Nanobody substitutions against a Rosoideae S-protein homolog

The nanobody covers a surface of the Rosoideae S-protein homolog made mostly of β-strands, where aromatic side chains lie among polar and charged ones. All structures and binding changes described here come from computational prediction rather than laboratory measurement.

Target sequence: MNTLATFSLFLLLTLYLVGSSTADYKANIFNNLPGNANLTVHCKSAGSDLGTQTITYLHDFTWTINNILKCDMSWGNVKGNFDIFDPKRDASRCAYGNTCFWRVKEDGLYLFIQEHKRLELQFKWPGKIFA

Starting nanobody, numbered sequentially rather than by an antibody scheme: QLQLQESGPGLVKPSETLSLTCTVSGGSFSSGGYYWGWIRQPPGKGLEWIGHIFASAFYEYNPSLENRVTISVDTSKNQFSLKLSSVTAADTAVYYCARRRGVYELGSHRGQGTLVTVSS

In silico complex, binder last:
């Protein structure tokens, strides 16, 4: 067995893992709520507080992140907390420009899935019932 | 250097179709993570998003305009266009085309804007 070849494979694996952990992504949140509603979004990444944004009707905001992004969202009497970016879940499905395109709608949060070329519902609002 | 330029008539009669073209140079639609689209500013008012394309094929329109608006792409000419049908005086505005990371992020990559007046 070639010791040099084994060492090279191990080095390639470590470089791959390091490269993946340093990739920057963008999370774009677009307010697609009805009735000109404002969306309040308060996000944290790896324990760091990223502040609060008020995203008005048909406006958006974009975070640049490389770790888990957790956001509290509210509009009217509706509230929820969501994992907006998770590197394990989202790195491959947000590959288009390293950007996760989110649409916040009345029935929940949709993500653009590049492989399917469509928006797909990811999270429903907690406690809302749609008949 | 990426450049965008609007072209089209500056005067449109009521009930007719407003038609504008955005010519892109120094870049292509294959760049990821961007919106390519149209925003307008009516006199004395704020910016209003009209519509955009992203991911090369996904179109979204402002719900207030969606039954009158069409955005199309001509990749061979590196252009995208806007058609807004059945215009009224309320459609008088400065129209901008832009490449943006965000829908209303008027950033470094937009045209100079073109005033379109709807008047009989």
């Amino acid at each position: 067995m070639n010791t040099l070849a084994t060492f090279s494979l191990f080095l390639l694996l470590t470089l791959y893992l390091v490269g993946s952990s340093t990739a920057d992504y963008k999370a774009n949140i677009f307010n697609n709520l009805p009735g000109n509603a404002n969306l309040t979004v308060h996000c944290k990444s790896a324990g760091s507080d990223l502040g609060t944004q008020t995203i008005t009707y048909l406006h958006d905001f974009t975070w640049t992140i490389n770790n888990i992004l957790k956001c509290d969202m509210s509009w009217g009497n509706v509230k929820g907390n969501f994992d907006i970016f998770d590197p394990k879940r989202d790195a491959s499905r947000c590959a288009y420009g390293n950007t996760c395109f989110w649409r916040v709608k009345e029935d929940g949060l949709y993500l653009f899935i590049q492989e399917h070329k469509r928006l797909e519902l990811q999270f429903k609002w907690p406690g809302k019932i749609f008949a | 250097q990426l450049q965008l330029q609007e072209s089209g008539p500056g005067l449109v009669k009521p009930s007719e179709t407003l038609s504008l073209t955005c010519t892109v140079s120094g870049g292509s639609f294959s760049s990821g993570g961007y919106y390519w689209g149209w925003i307008r500013q009516p006199p004395g008012k704020g910016l209003e998003w009209i519509g955009h394309i992203f991911a090369s094929a996904f179109y979204e329109y402002n719900p207030s305009l969606e039954n009158r608006v069409t955005i199309s792409v001509d990749t061979s000419k590196n252009q995208f266009s806007l058609k807004l049908s059945s215009v009224t005086a309320a459609d008088t505005a400065v129209y901008y085309c832009a490449r943006r990371r965000g829908v209303y992020e008027l950033g470094s990559h937009r045209g100079q804007g073109t005033l379109v007046t709807v008047s009989s």

At the start, CDR1 and CDR2 cover target F101, R103, F112 and the loop residue Y96. Binder Y35 hydrogen-bonds to target N28 and R103, and binder E60 forms a salt bridge with the same arginine. Framework W49 rests on target F30 and L58, while CDR3 reaches target K26 and D60. Each mutant is compared with the parent sequence, the best design up to that point.

1. A55G removes a CDR2 methyl group that lies against target Y96 and F112. The predicted effect is positive, and G55 enters the parent sequence. Glycine only grazes target Y96, F112 and Q114, and binder S31 loses its backbone hydrogen bond to Y96. The contacts do not explain the gain, though added backbone freedom might.

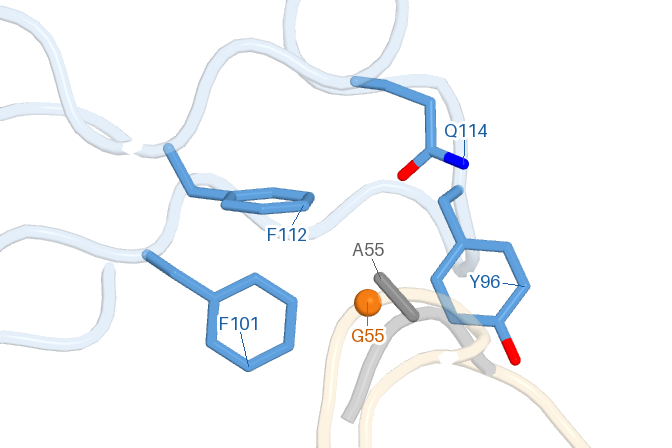
A55G beside target Y96, F101, F112 and Q114, with the old side chain gray, the new residue orange and the target blue. These views use one predicted model apiece and draw its polar contacts as dashes; some don't hold up in repeat predictions, and the text doesn't count them.

2. F54E/S56I/F58Y alters CDR2, where F54 sits on target F101, R103 and F112, S56 brushes Y96 and Q114, and F58 meets F112, R118 and L119. Computed binding goes down sharply. No reliable pose emerges. Placing a carboxylate against aromatic rings is a plausible cost, but its effect is not isolated.

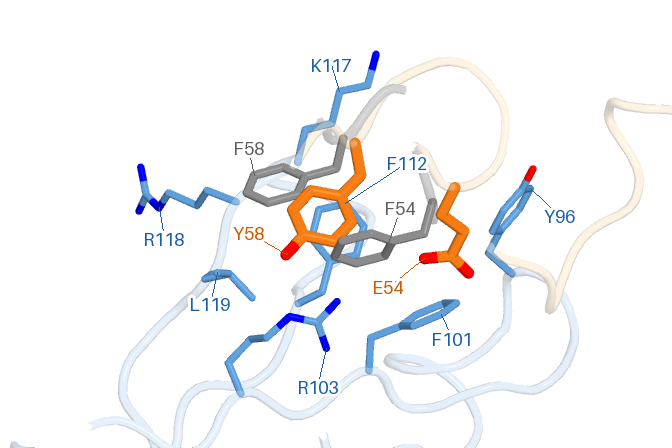
F54E and F58Y overlaid on the parent's pose, near target F101, R103, F112 and L119.

3. Y59I/Y104G/L106I changes one CDR2 and two CDR3 residues, none in stable contact with the target in the parent. The mutant ranks higher, and all three substitutions are kept. The new residues make no lasting contact either, but binder H52 now meets target F30, binder R101 meets target T62, and binder V103 forms a backbone-to-backbone hydrogen bond with target D60. The benefit may be indirect, through how the loops settle.

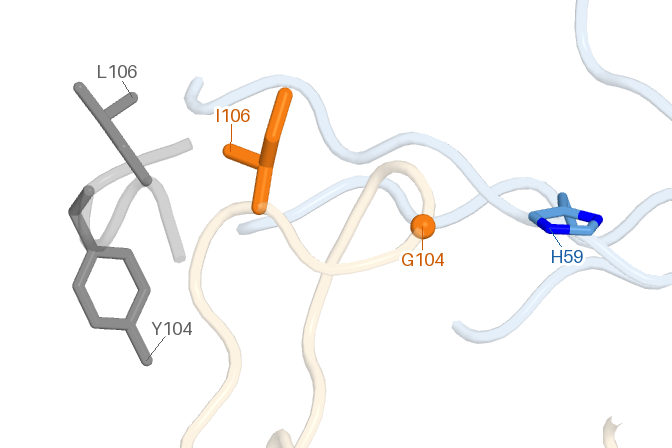
Y104G and L106I near target H59, with the old binder overlaid on the new pose.

4. S30I/S31F/G33E/F58W enlarges three CDR1 residues and one in CDR2. S30 has a backbone hydrogen bond to target Y96, S31 and G33 skim that region, and F58 lies on target F112 and L119. This mutant is predicted to bind far more weakly. It cannot be placed with confidence; the combined bulk may crowd the interface.

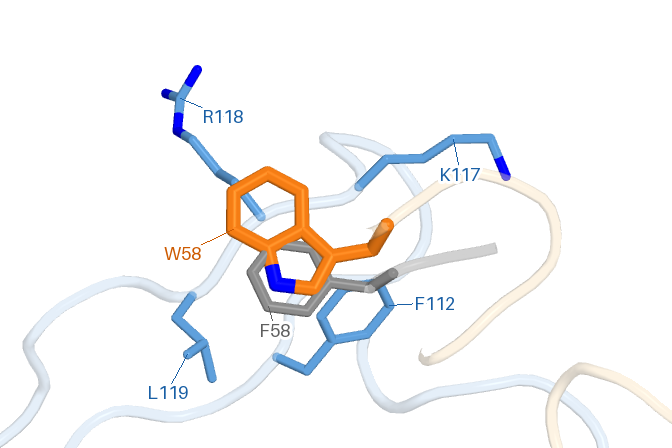
F58W beside target F112, K117, R118 and L119.

5. F54Y adds a hydroxyl to the CDR2 ring that contacts target F101, R103 and F112. The predicted effect is strongly negative. No dependable pose remains, suggesting that this parent's arrangement leaves the hydroxyl without room or a hydrogen-bond partner.

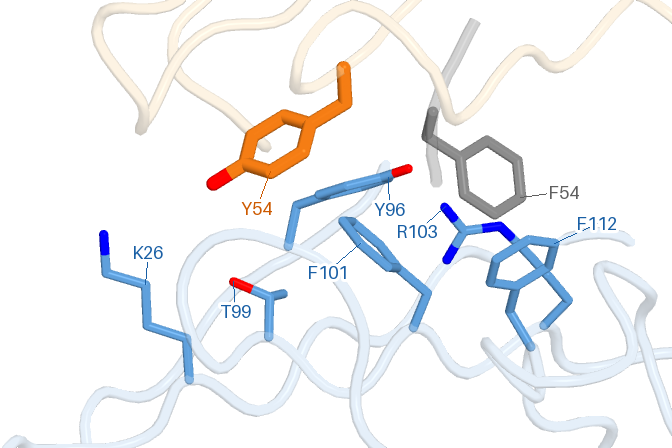
F54Y among target Y96, T99, F101, R103 and F112.

6. G32L/F54Y/A57E/G102L spans all three CDRs. G32 lightly touches target Y96 and G97, F54 rests on F101, R103 and F112, A57 has no stable partner, and G102 grazes target D60, F61 and T62. Computed binding goes up, and the mutant becomes the parent sequence. The pose shifts: L32 lies against target Y96, Y54 contacts Y96 and F101, and E57 forms a salt bridge with target K117. L102 covers target N28, T62 and F101, with a backbone hydrogen bond to T62. Binder Y35 gains a hydrogen bond to target D60, while binder S30 loses its bond to Y96. The added nonpolar contact and charge pairing probably help, and the shift may explain why tyrosine is now tolerated at 54, but no single substitution can take the credit.

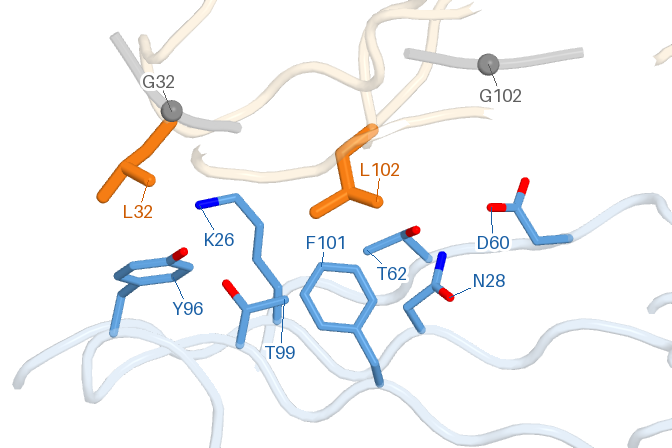
G32L and G102L near target N28, T62, Y96 and F101, with the old binder overlaid on the new pose.

7. L32V/H52D/Y54L replaces the leucine on target Y96, a CDR2 histidine brushing target F30 and R103, and the tyrosine on Y96 and F101. The mutant ranks far lower. Its pose is uncertain, but smaller side chains at 32 and 54 could leave the target's rings poorly covered.

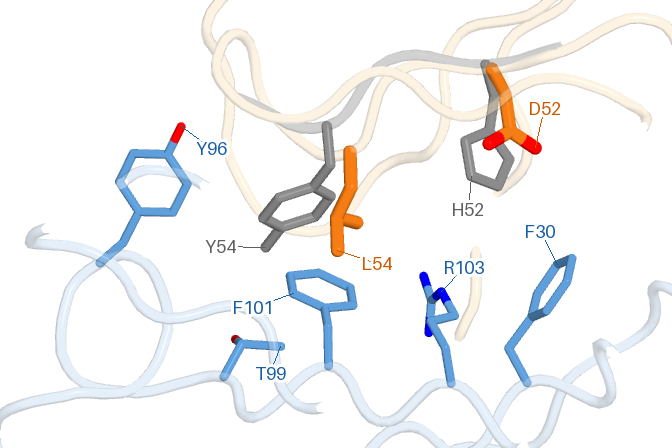
H52D and Y54L overlaid on the parent's pose, near target F30, Y96, F101 and R103.

8. S31D/S56G/I59T/V103G changes three CDR1 and CDR2 residues without stable contacts, plus the CDR3 valine against target K26 and T62. Computed binding is essentially unchanged, and the parent sequence stays. G103 makes a backbone hydrogen bond to target D60, while binder L102 loses its contacts with target N28 and T62. The gain and losses may offset each other.

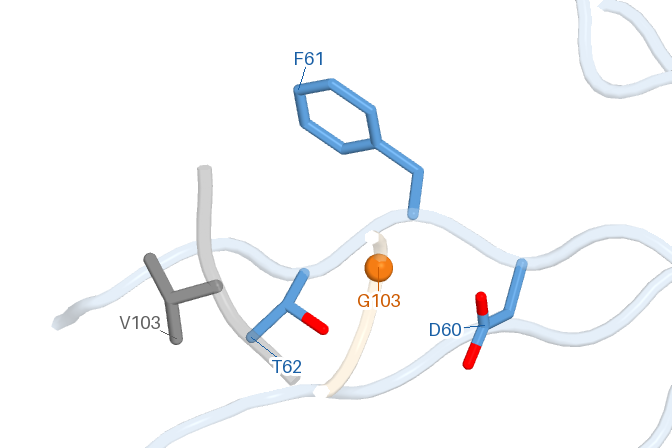
V103G near target D60, F61 and T62, with the old binder overlaid on the new pose.

9. L32Y/Y54F/E57R alters two residues lying on target Y96, of which Y54 also meets F101, and reverses the charge paired with target K117. The combination is predicted to diminish binding greatly. No reliable pose results. Repulsion between arginine and the target lysine is a reasonable suspect, although the other substitutions may contribute.

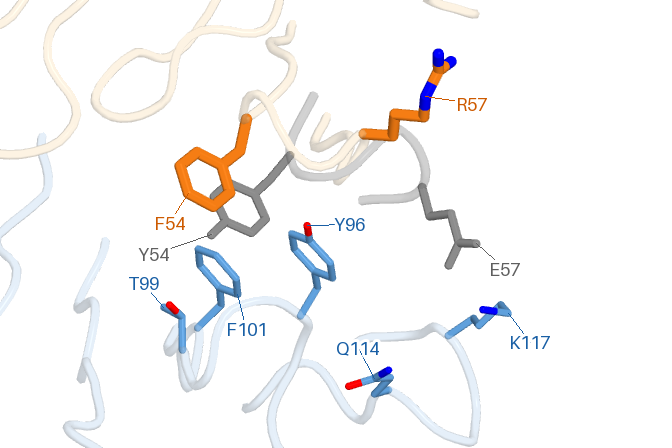
Y54F and E57R beside target Y96, F101, Q114 and K117.

10. F29V/R101D/V103G replaces CDR1 F29 and CDR3 R101, neither in lasting contact with the target, and the valine on target K26 and T62. The mutant ranks about level with the parent and is not adopted. V29 and D101 also lack stable partners, which may explain why even a charge reversal is tolerated. G103 again bonds to target D60 as binder L102 loses its packing against N28 and T62.

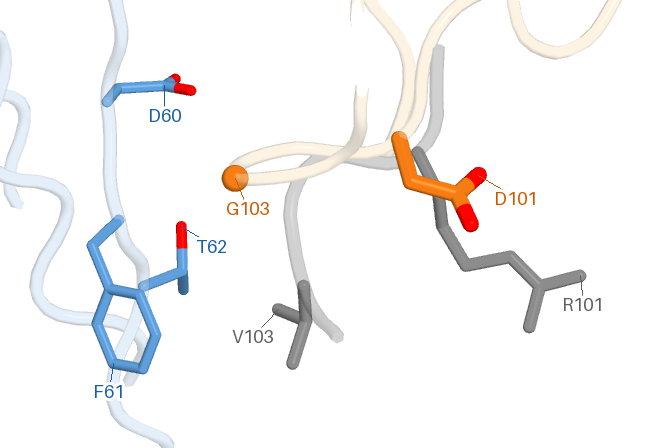
R101D and V103G near target D60, F61 and T62, with the old binder overlaid on the new pose.

11. V103G alone removes the side chain touching target K26 and T62. The predicted effect is neutral, so valine stays. The backbone hydrogen bond to target D60 appears, binder Y35 rests against that aspartate, and binder L102 lets go of target N28 and T62. Glycine by itself thus produces this apparently even trade.

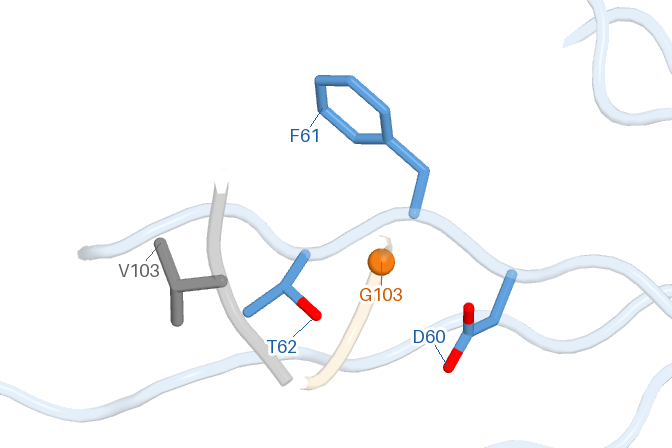
V103G beside target D60, F61 and T62, with the parent overlaid on the mutant's pose.

12. G55F/R100H/L102Q changes the glycine whose backbone bonds to target Y96, the CDR3 arginine paired with target D60, and the leucine on target N28, T62 and F101. Computed binding goes down steeply. F55 rests on Y96, but H100 has no stable contact and Q102 only grazes D60. Binder Y35 loses its hydrogen bond to N28, and binder V103 moves onto target F30 and D60. Losing both the salt bridge and the leucine's contacts probably loosens CDR3.

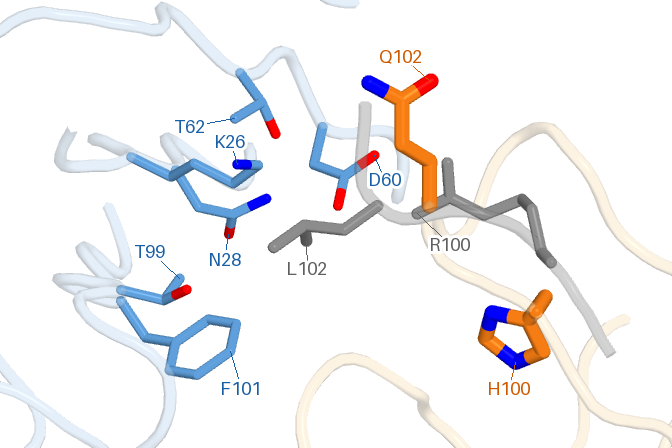
R100H and L102Q beside target N28, D60, T62 and F101.

13. Y35E/Y54V/G55Y/E57Q replaces the CDR1 tyrosine that hydrogen-bonds to target N28, D60 and R103, along with CDR2 residues contacting target Y96, F101 and K117. The mutant is predicted to bind much more weakly. Its placement is unresolved; removing two aromatic rings and a charge pair together likely strips away too much of the interface.

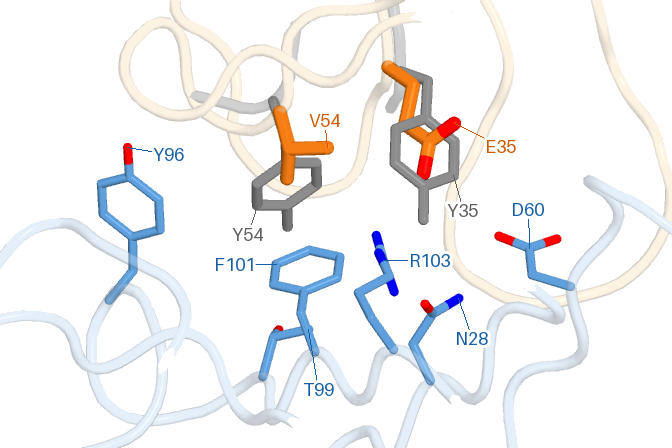
Y35E and Y54V overlaid on the parent's pose, near target N28, D60, Y96, F101 and R103.

14. F58Y/L102I/V103S/I106L alters CDR2 and CDR3. F58 touches target F101, R103, F112 and L119, L102 covers N28, T62 and F101, V103 meets K26 and T62, and I106 has no stable partner. The predicted effect is strongly negative. Y58 keeps only target F101 and F112, I102 keeps only its packing against T62, and L106 remains unengaged. S103 hydrogen-bonds to target D60 and T62 and touches F61, apparently too little to repay the losses at 58 and 102.

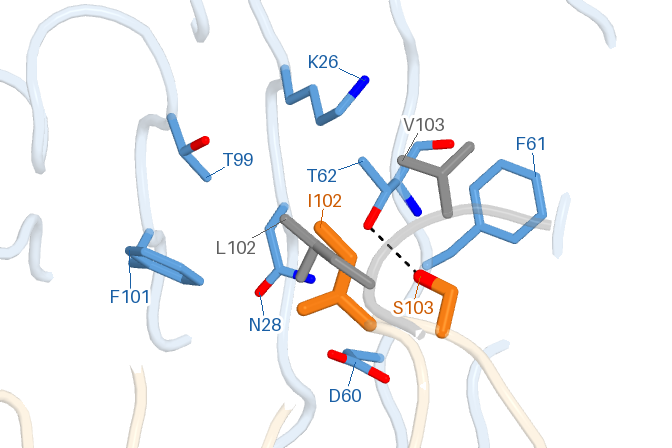
L102I and V103S beside target N28, D60, F61, T62 and F101.

15. L32Y/Y54H/F58V/E60K changes three residues covering target Y96, F101 and F112, and the CDR2 glutamate paired with target R103. The mutant ranks much lower. No trustworthy pose is found. Lysine facing arginine and reduced aromatic contact are both plausible causes, which this mutant cannot separate.

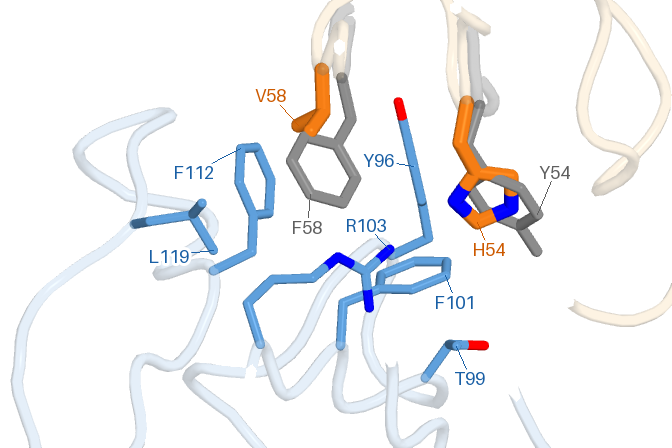
Y54H and F58V overlaid on the parent's pose, near target Y96, F101, R103, F112 and L119.

The best design is mutant 6, which carries G32L/F54Y/A55G/A57E/Y59I/G102L/Y104G/L106I relative to the start. It is predicted to bind far more tightly than the starting nanobody, and its interface is modelled with confidence.

Final sequence: QLQLQESGPGLVKPSETLSLTCTVSGGSFSSLGYYWGWIRQPPGKGLEWIGHIYGSEFIEYNPSLENRVTISVDTSKNQFSLKLSSVTAADTAVYYCARRRLVGEIGSHRGQGTLVTVSS

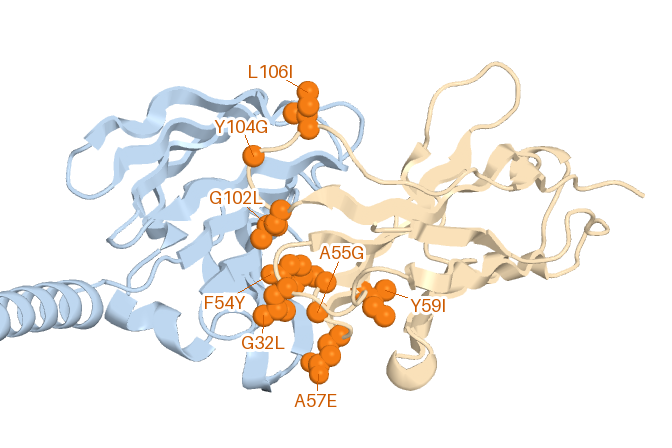
The final complex, with the target pale blue, the binder pale orange and side chains that differ from the start as orange spheres.

The predictions favor nonpolar and aromatic cover for target Y96, F101 and F112, supplied by binder L32, Y54 and F58, with glycine at 55. They also favor leucine at 102 against target N28, T62 and F101, and tyrosine at 35 bonding to target N28, D60 and R103. Framework W49 and P63, never varied, cover target L58. Complementary charges complete the interface: binder E57 with target K117, binder E60 with target R103, and binder R100 with target D60.

Binder positions 29, 31, 56, 59 and 101 tolerate the substitutions tried in the final background, and 103 accepts valine or glycine. The predictions disfavor combinations that break the charge pairs, shrink the aromatic residues or replace F58 or L102, even with similar side chains. Position 54 depends on context: tyrosine is disfavored as a lone substitution in the earlier pose, yet belongs to the best design in the shifted one.